# Fitting a nanobody to archaeal ribosomal protein L24

The nanobody studied here covers a stretch of β-strand and the neighbouring loops on the archaeal 50S ribosomal protein L24. This surface combines exposed hydrophobic side chains with an acidic loop and a lysine-rich tail.

Target sequence: MVTYPDLDNTSYFTNRLLENKAGEKKGKIIMWRNKGEEIFRMILTCPECGTVNEKKQEFAKKPYRPNCDNCGAKFVIAKLKKEKPKK

Starting nanobody: EVKLVESGGGLVQPGGSLRLSCAASGGDSRILSDGWYRQTPGKQRDLVADISIFGRLKYGDSVKGRFTISRDNTKNTVYLQMNSLKPEDTAVYYCARRVGGYDDYMSNAYYYWGQGTQVTVSS

This is the structural model for those sequences.
């Protein structure tokens, strides 16, 4: 059973779909930082190899670039763009 | 932009029950939680109940065991079942949706609010 963060106790939270090299959205990441900590925590399902990575990782600056520990694939957590309303 | 519409408020006797509904319309992909807050004149809005996107529940101390928050994602609606009502529960109840900022979700998180619905528990 995966332990999700208490959002009220976080200073950073995001969730994203992750694409493999073919552009397929077969992976996902939940990444957060607890209040008072500098280290990031994540649950990353690698879109390349399928491995679920539950780990801590330090990031010096944005954009944050988490990776899969099994196959070494690297990802970028880019700033979200505002979406235009649809009809 | 998110619009929230509360319903179900009214006048009820002590010991009675009410069920509040909050229908959400509009879209936002950065939803963190939905909740209910209440306010009496001259005071700030107080947390009544909150349900996170992961299903984590939080309640104000004075309502634990009496109130239940739930969410129906297929109807984009949040409910507050209020049982064993007391005169102290008299307030305007607001539905709220907390949304993350575009950068890191938390540093610029903000709320959408409904217009509020009056709940009066008369002795």
């Amino acid at each position: 059973m995966v332990t999700y963060p208490d959002l009220d106790n976080t200073s950073y939270f995001t969730n994203r779909l992750l694409e493999n090299k073919a552009g397929e959205k077969k992976g996902k990441i939940i990444m957060w930082r607890n209040k008072g900590e500098e280290i990031f925590r994540m649950i990353l399902t690698c879109p390349e190899c399928g491995t679920v990575n539950e780990k801590k990782q330090e990031f010096a600056k944005k954009p944050y670039r988490p990776n899969c520990d099994n196959c070494g694939a690297k990802f970028v957590i880019a700033k979200l763009k505002k979406e235009k309303p649809k009809k | 932009e998110v619009k929230l519409v509360e319903s179900g408020g009214g006048l009820v006797q002590p010991g009675g029950s009410l069920r509040l509904s909050c229908a959400a319309s509009g879209g936002d992909s950065r939803i963190l939680s939905d909740g209910w807050y209440r306010q009496t004149p001259g005071k700030q809005r107080d947390l009544v109940a909150d349900i996170s996107i992961f299903g984590r529940l939080k309640y104000g101390d004075s309502v634990k065991g009496r109130f239940t928050i739930s969410r129906d994602n297929t109807k984009n609606t949040v409910y507050l079942q209020m049982n064993s009502l007391k005169p102290e529960d008299t307030a305007v109840y607001y539905c709220a949706r907390r949304v993350g900022g575009y950068d890191d979700y938390m540093s610029n998180a903000y709320y959408y609010w409904g217009q509020g619905t009056q709940v009066t528990v008369s002795s």

Numbering is sequential along each chain, not by an antibody scheme, and residues belong to the binder unless labelled as the target's. All structures and binding outcomes here come from computation, not measurement.

At the start, L32 in CDR1, I53 and F54 in CDR2, and Y105 and M106 in CDR3 gather around target F13 on the strand. K58 and R98 meet the acidic loop, while R30 and Y102 reach the tail. Each design modifies the reference, meaning the best design so far, and is compared with it.

## 1. R30W, Y102Q, D103E and Y105F

R30 rests on target L80, Y102 on target L80, K81 and K82, and Y105 on target F13, T14 and L80. D103 only grazes the surface. With all four replaced, predicted binding is reduced, and no reliable pose emerges. Disturbing the packing around target L80 may be responsible, but no single substitution can be blamed.

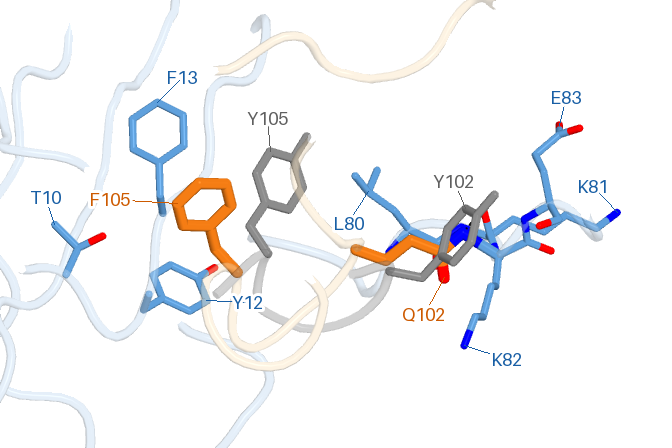
Y102Q and Y105F near target F13, L80 and K82, with old side chains gray, new ones orange and target residues blue. The close-ups each come from a single predicted structure, whose polar contacts are dashed; the discussion ignores those that don't recur across predictions.

## 2. M106P

M106 lies along target T10, S11, Y12 and F13. Proline leaves predicted binding essentially unchanged and is not kept. In a shifted pose, P106 no longer reaches target F13, while D104 gains hydrogen bonds to target Y12 and T14. The gains and losses may cancel.

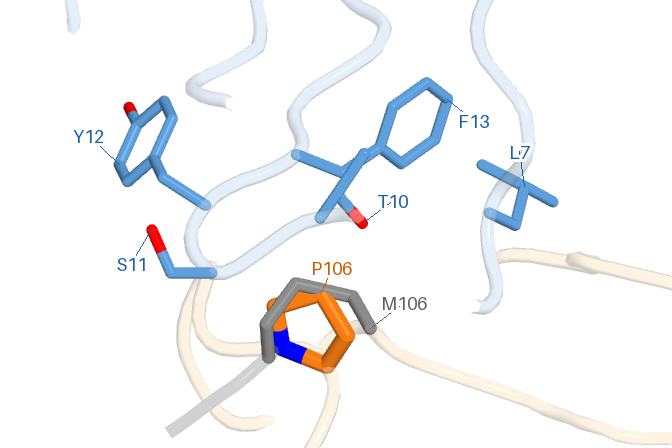
M106P beside target T10, S11, Y12 and F13.

## 3. K58R, Y105D, M106L and A109S

K58 forms salt bridges with target D6 and D8, Y105 and M106 cover the strand, and A109 has no lasting contact. The design ranks lower and cannot be placed with confidence. One possible cost is putting a carboxylate where a ring met target F13 and L80.

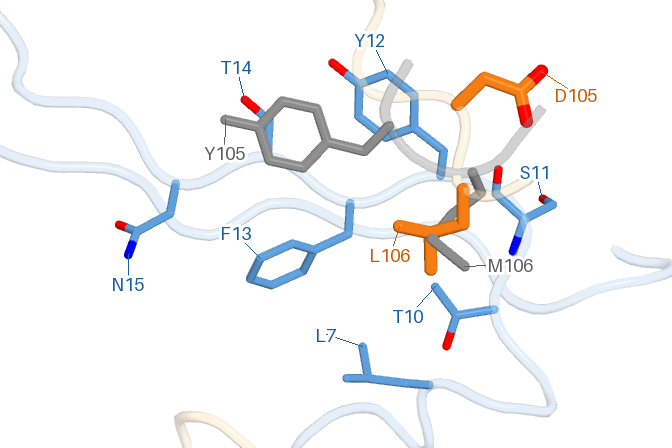
M106L and Y105D near target Y12, F13 and T14.

## 4. I53M

I53 in CDR2 leans against target F13. Predicted affinity is about the same with methionine, so isoleucine stays. M53 touches the same ring, suggesting that another hydrophobic side chain of similar size can do this job.

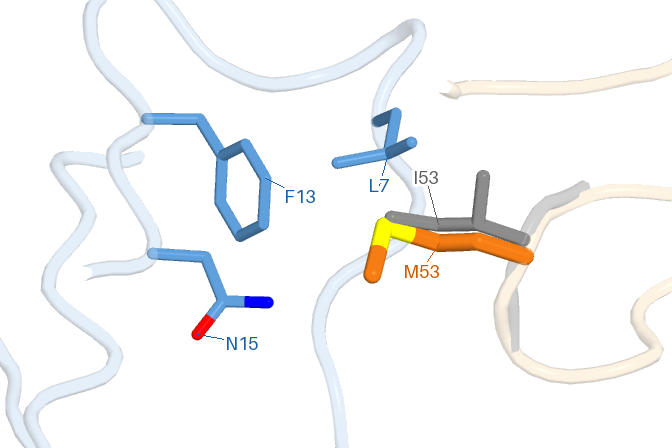
I53M with target L7, F13 and N15.

## 5. M106Y

Tyrosine replaces the flexible methionine that runs along target T10 to F13. The result is a poorer predicted binder, with no dependable pose. Since compact proline is tolerated here, the aromatic ring may simply be too bulky.

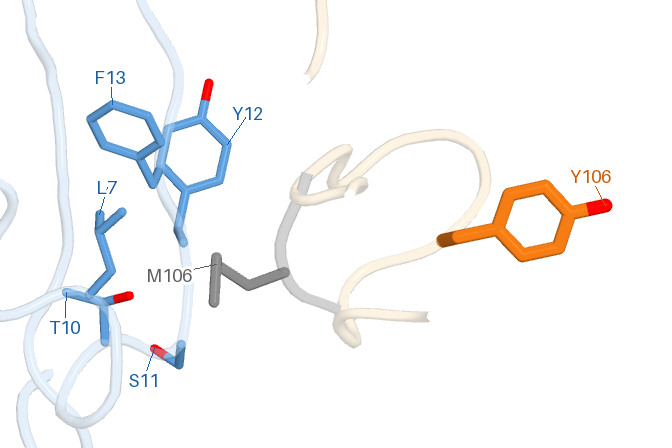
M106Y laid onto the earlier design's pose, beside target T10 to F13.

## 6. R98L, Y102T, D103K and D104I

In CDR3, R98 pairs with target D8 and Y102 lies on the tail, while both aspartates brush the target lightly. Together these substitutions are expected to reduce affinity. The pose is uncertain, but leucine cannot form a salt bridge and threonine offers less packing surface, so several causes are plausible.

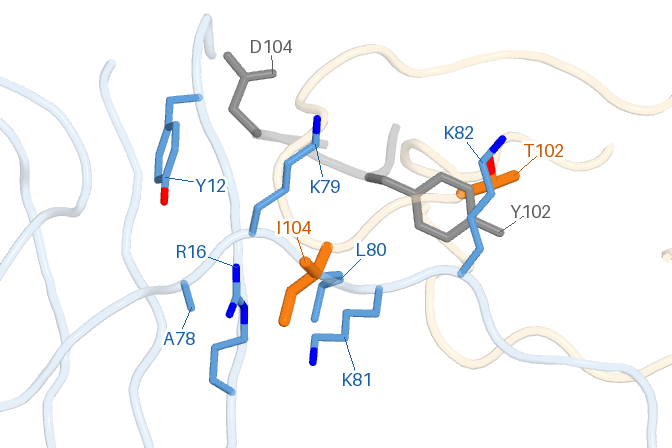
D104I and Y102T laid onto the earlier design's pose, near target Y12, R16 and L80.

## 7. S52D and M106P

S52 in CDR2 scarcely reaches target L7, and M106 covers target T10 to F13. Predicted binding is improved, and this design becomes the reference.

The pose shifts, bringing D52 against target L7 and P106 against target S11 and Y12. New hydrogen bonds join R56 to the backbone of target P5, the D103 backbone to target K62, and D104 to target Y12. Because M106P alone is neutral, S52D appears to contribute, perhaps by helping the loops settle differently.

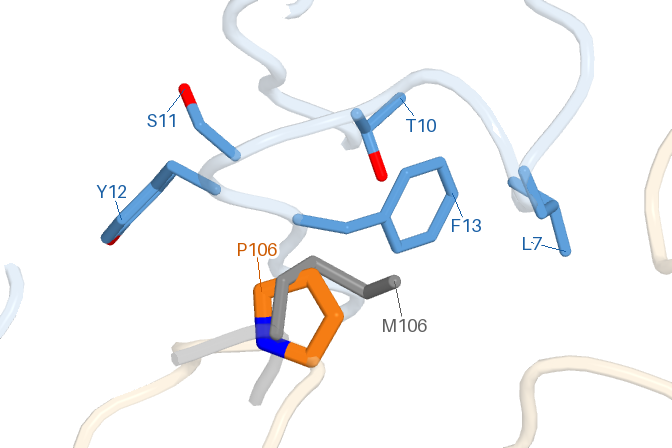
M106P with target L7, S11, Y12 and F13.

## 8. D104N

D104 now hydrogen-bonds to target Y12 and T14, pairs backbone to backbone with target F13, and forms a salt bridge with target R16. Predicted affinity is far lower with asparagine, and no trustworthy pose is found. Asparagine has nearly the same shape but no charge, which points to the carboxylate as the important feature.

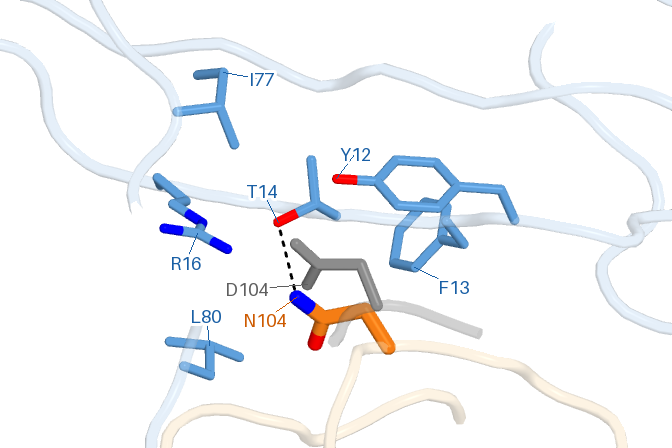
D104N among target Y12, F13, T14 and R16.

## 9. I53K

In the reference, I53 nestles against target F13, N15 and I30. The lysine design ranks far lower, leaving its pose unresolved. Given that methionine is tolerated, the likely problem is burying a charge in a largely hydrophobic site.

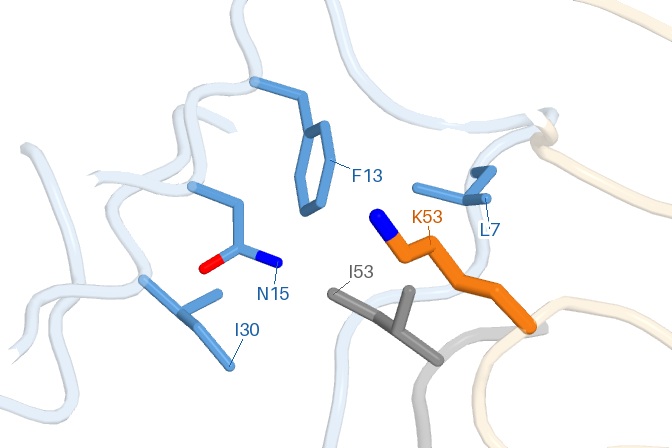
I53K facing target F13, N15 and I30.

## 10. D52T, R56A, K58N and Y112N

D52 touches target L7, R56 hydrogen-bonds to the backbone of target Y4 and P5, and K58 pairs with target D6 and D8. Y112 skims target E83. This combination reduces predicted binding. T52 still meets target L7, but the other new residues make no lasting contact. Losing the polar hold on the acidic loop probably explains the drop.

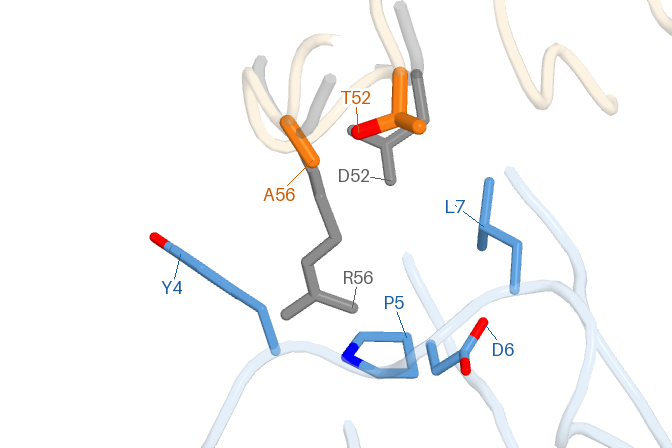
R56A and D52T beside target Y4, P5, D6 and L7.

## 11. R56H, G100L, Y102D and S107D

R56 holds the backbone of target Y4 and P5, and Y102 lies along target K79, L80 and K82. Neither G100 nor S107 engages the target steadily. The design is a better predicted binder, and all four substitutions carry forward.

H56 rests on target Y4, L100 brushes target F13, and D102 retains only target K82. D107 forms a salt bridge with target K35, and L32 and F54 regain target L7. These additions may outweigh the reduced contact with the tail, although their separate effects are unknown.

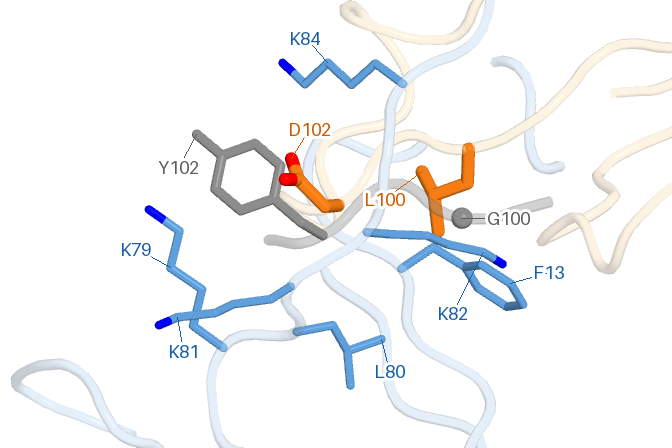
Y102D and G100L near target F13, L80 and K82.

## 12. D28T and R30G

In CDR1, D28 has no stable partner, while R30 touches target L80 and sits near the like charge of target R16. Predicted affinity is lower after both are replaced. Neither new residue holds the target. Lost packing or a more flexible loop may cost more than relieving the repulsion gains.

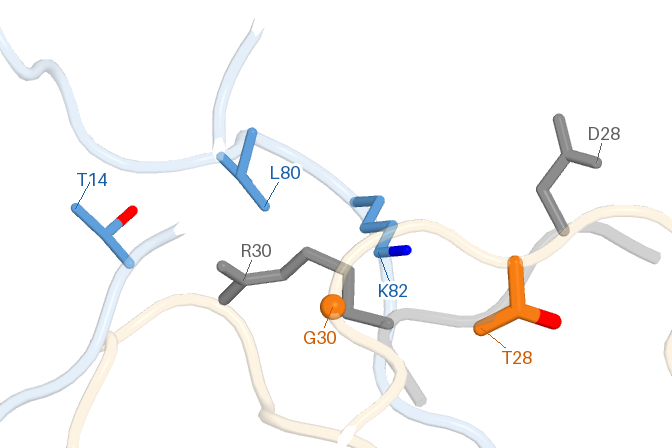
R30G and D28T with target T14, L80 and K82.

## 13. D102W

D102 in CDR3 contacts target K82. Tryptophan is expected to enhance affinity and joins the reference. W102 lies against both K81 and K82 of the target. Lysine has a long hydrocarbon stem, and a broad ring covering these stems apparently serves better here than an opposite charge.

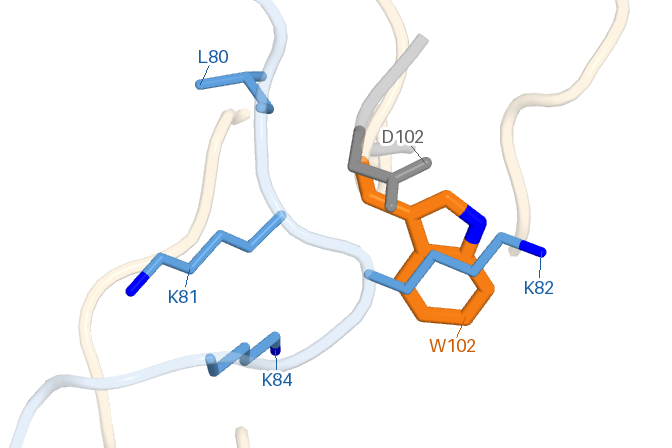
D102W beside target L80, K81 and K82.

## 14. D104G

Glycine removes the side chain that links D104 to target Y12, T14 and R16. Predicted binding is sharply reduced. The backbone hydrogen bond with target F13 survives, so the loss most likely reflects the missing carboxylate, in agreement with D104N.

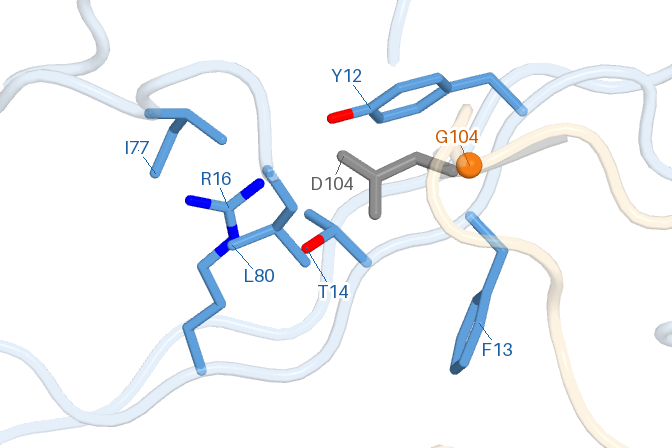
D104G among target Y12, F13, T14 and R16.

## 15. I53L, F54V, D104G and D107N

I53 touches target F13, and F54 spans target Y4, P5, L7, F13 and I30. D104 grips the strand, and D107 pairs with target K35. This is a far poorer predicted binder, with no convincing pose. D104G alone causes a large drop, so little can be learned about the other substitutions.

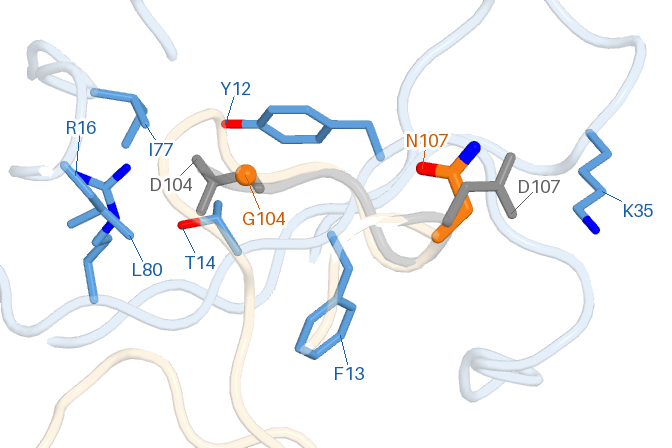
D104G and D107N near target Y12, T14, R16 and K35.

## 16. D52T and W102Y

D52 sits against target L7, and W102 covers target K81 and K82. The design ranks about level with the reference and is not adopted. T52 keeps target L7, Y102 keeps only target K82, and K58 loses its salt bridge to target D6. Position 52 seems not to need a charge, and tyrosine may be an adequate ring at 102.

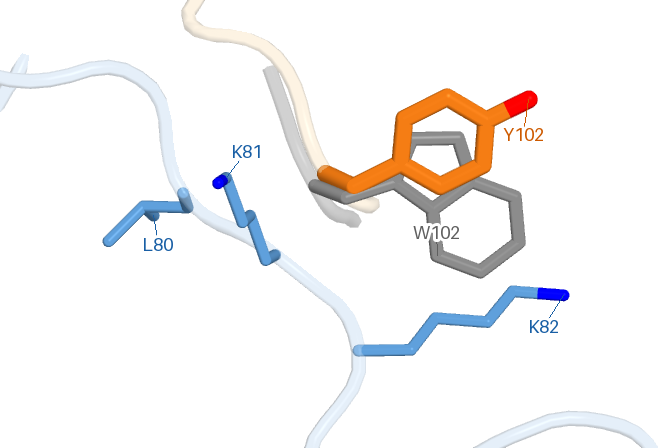
W102Y beside target L80, K81 and K82.

## 17. D52N, H56R, W102Y and D107A

D52 meets target L7, H56 target Y4, W102 the tail lysines, and D107 target K35. Predicted binding is effectively unchanged, so the reference stands. N52 stays on target L7 and Y102 on target K82. The salt bridge to target K35 disappears, while R56 replaces K58 as the partner of target D6. These charge pairs appear to allow some rearrangement.

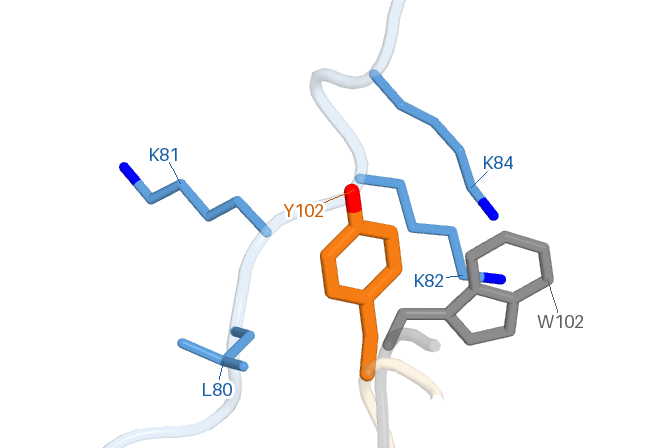
W102Y with target L80, K81, K82 and K84.

## What this target wants from a binder

Design 13 is the best overall, ranking far higher than the start, with a confidently predicted interface. It carries S52D, R56H, G100L, Y102W, M106P and S107D.

Final nanobody: EVKLVESGGGLVQPGGSLRLSCAASGGDSRILSDGWYRQTPGKQRDLVADIDIFGHLKYGDSVKGRFTISRDNTKNTVYLQMNSLKPEDTAVYYCARRVLGWDDYPDNAYYYWGQGTQVTVSS

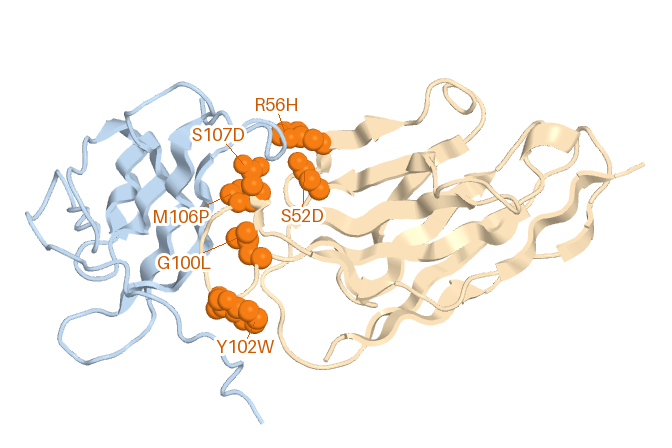
The whole final complex, with the target pale blue, the binder pale orange and side chains that differ from the start as orange spheres.

The predictions most clearly favor aspartate at 104, where it engages target Y12, T14 and R16. They also favor a hydrophobic side chain at 53, which surrounds target F13 together with L32, F54 and L100. At 102 they prefer an aromatic ring against the tail lysines, and at 106 compact proline works alongside a small polar residue at 52.

K58 and R98 complement the acidic loop and R30 covers target L80. These look worth keeping, although the evidence comes only from combined substitutions. Positions 56 and 107 appear more adaptable. The predictions argue against neutralizing or removing the side chain at 104, placing lysine at 53, or putting a bulky ring at 106.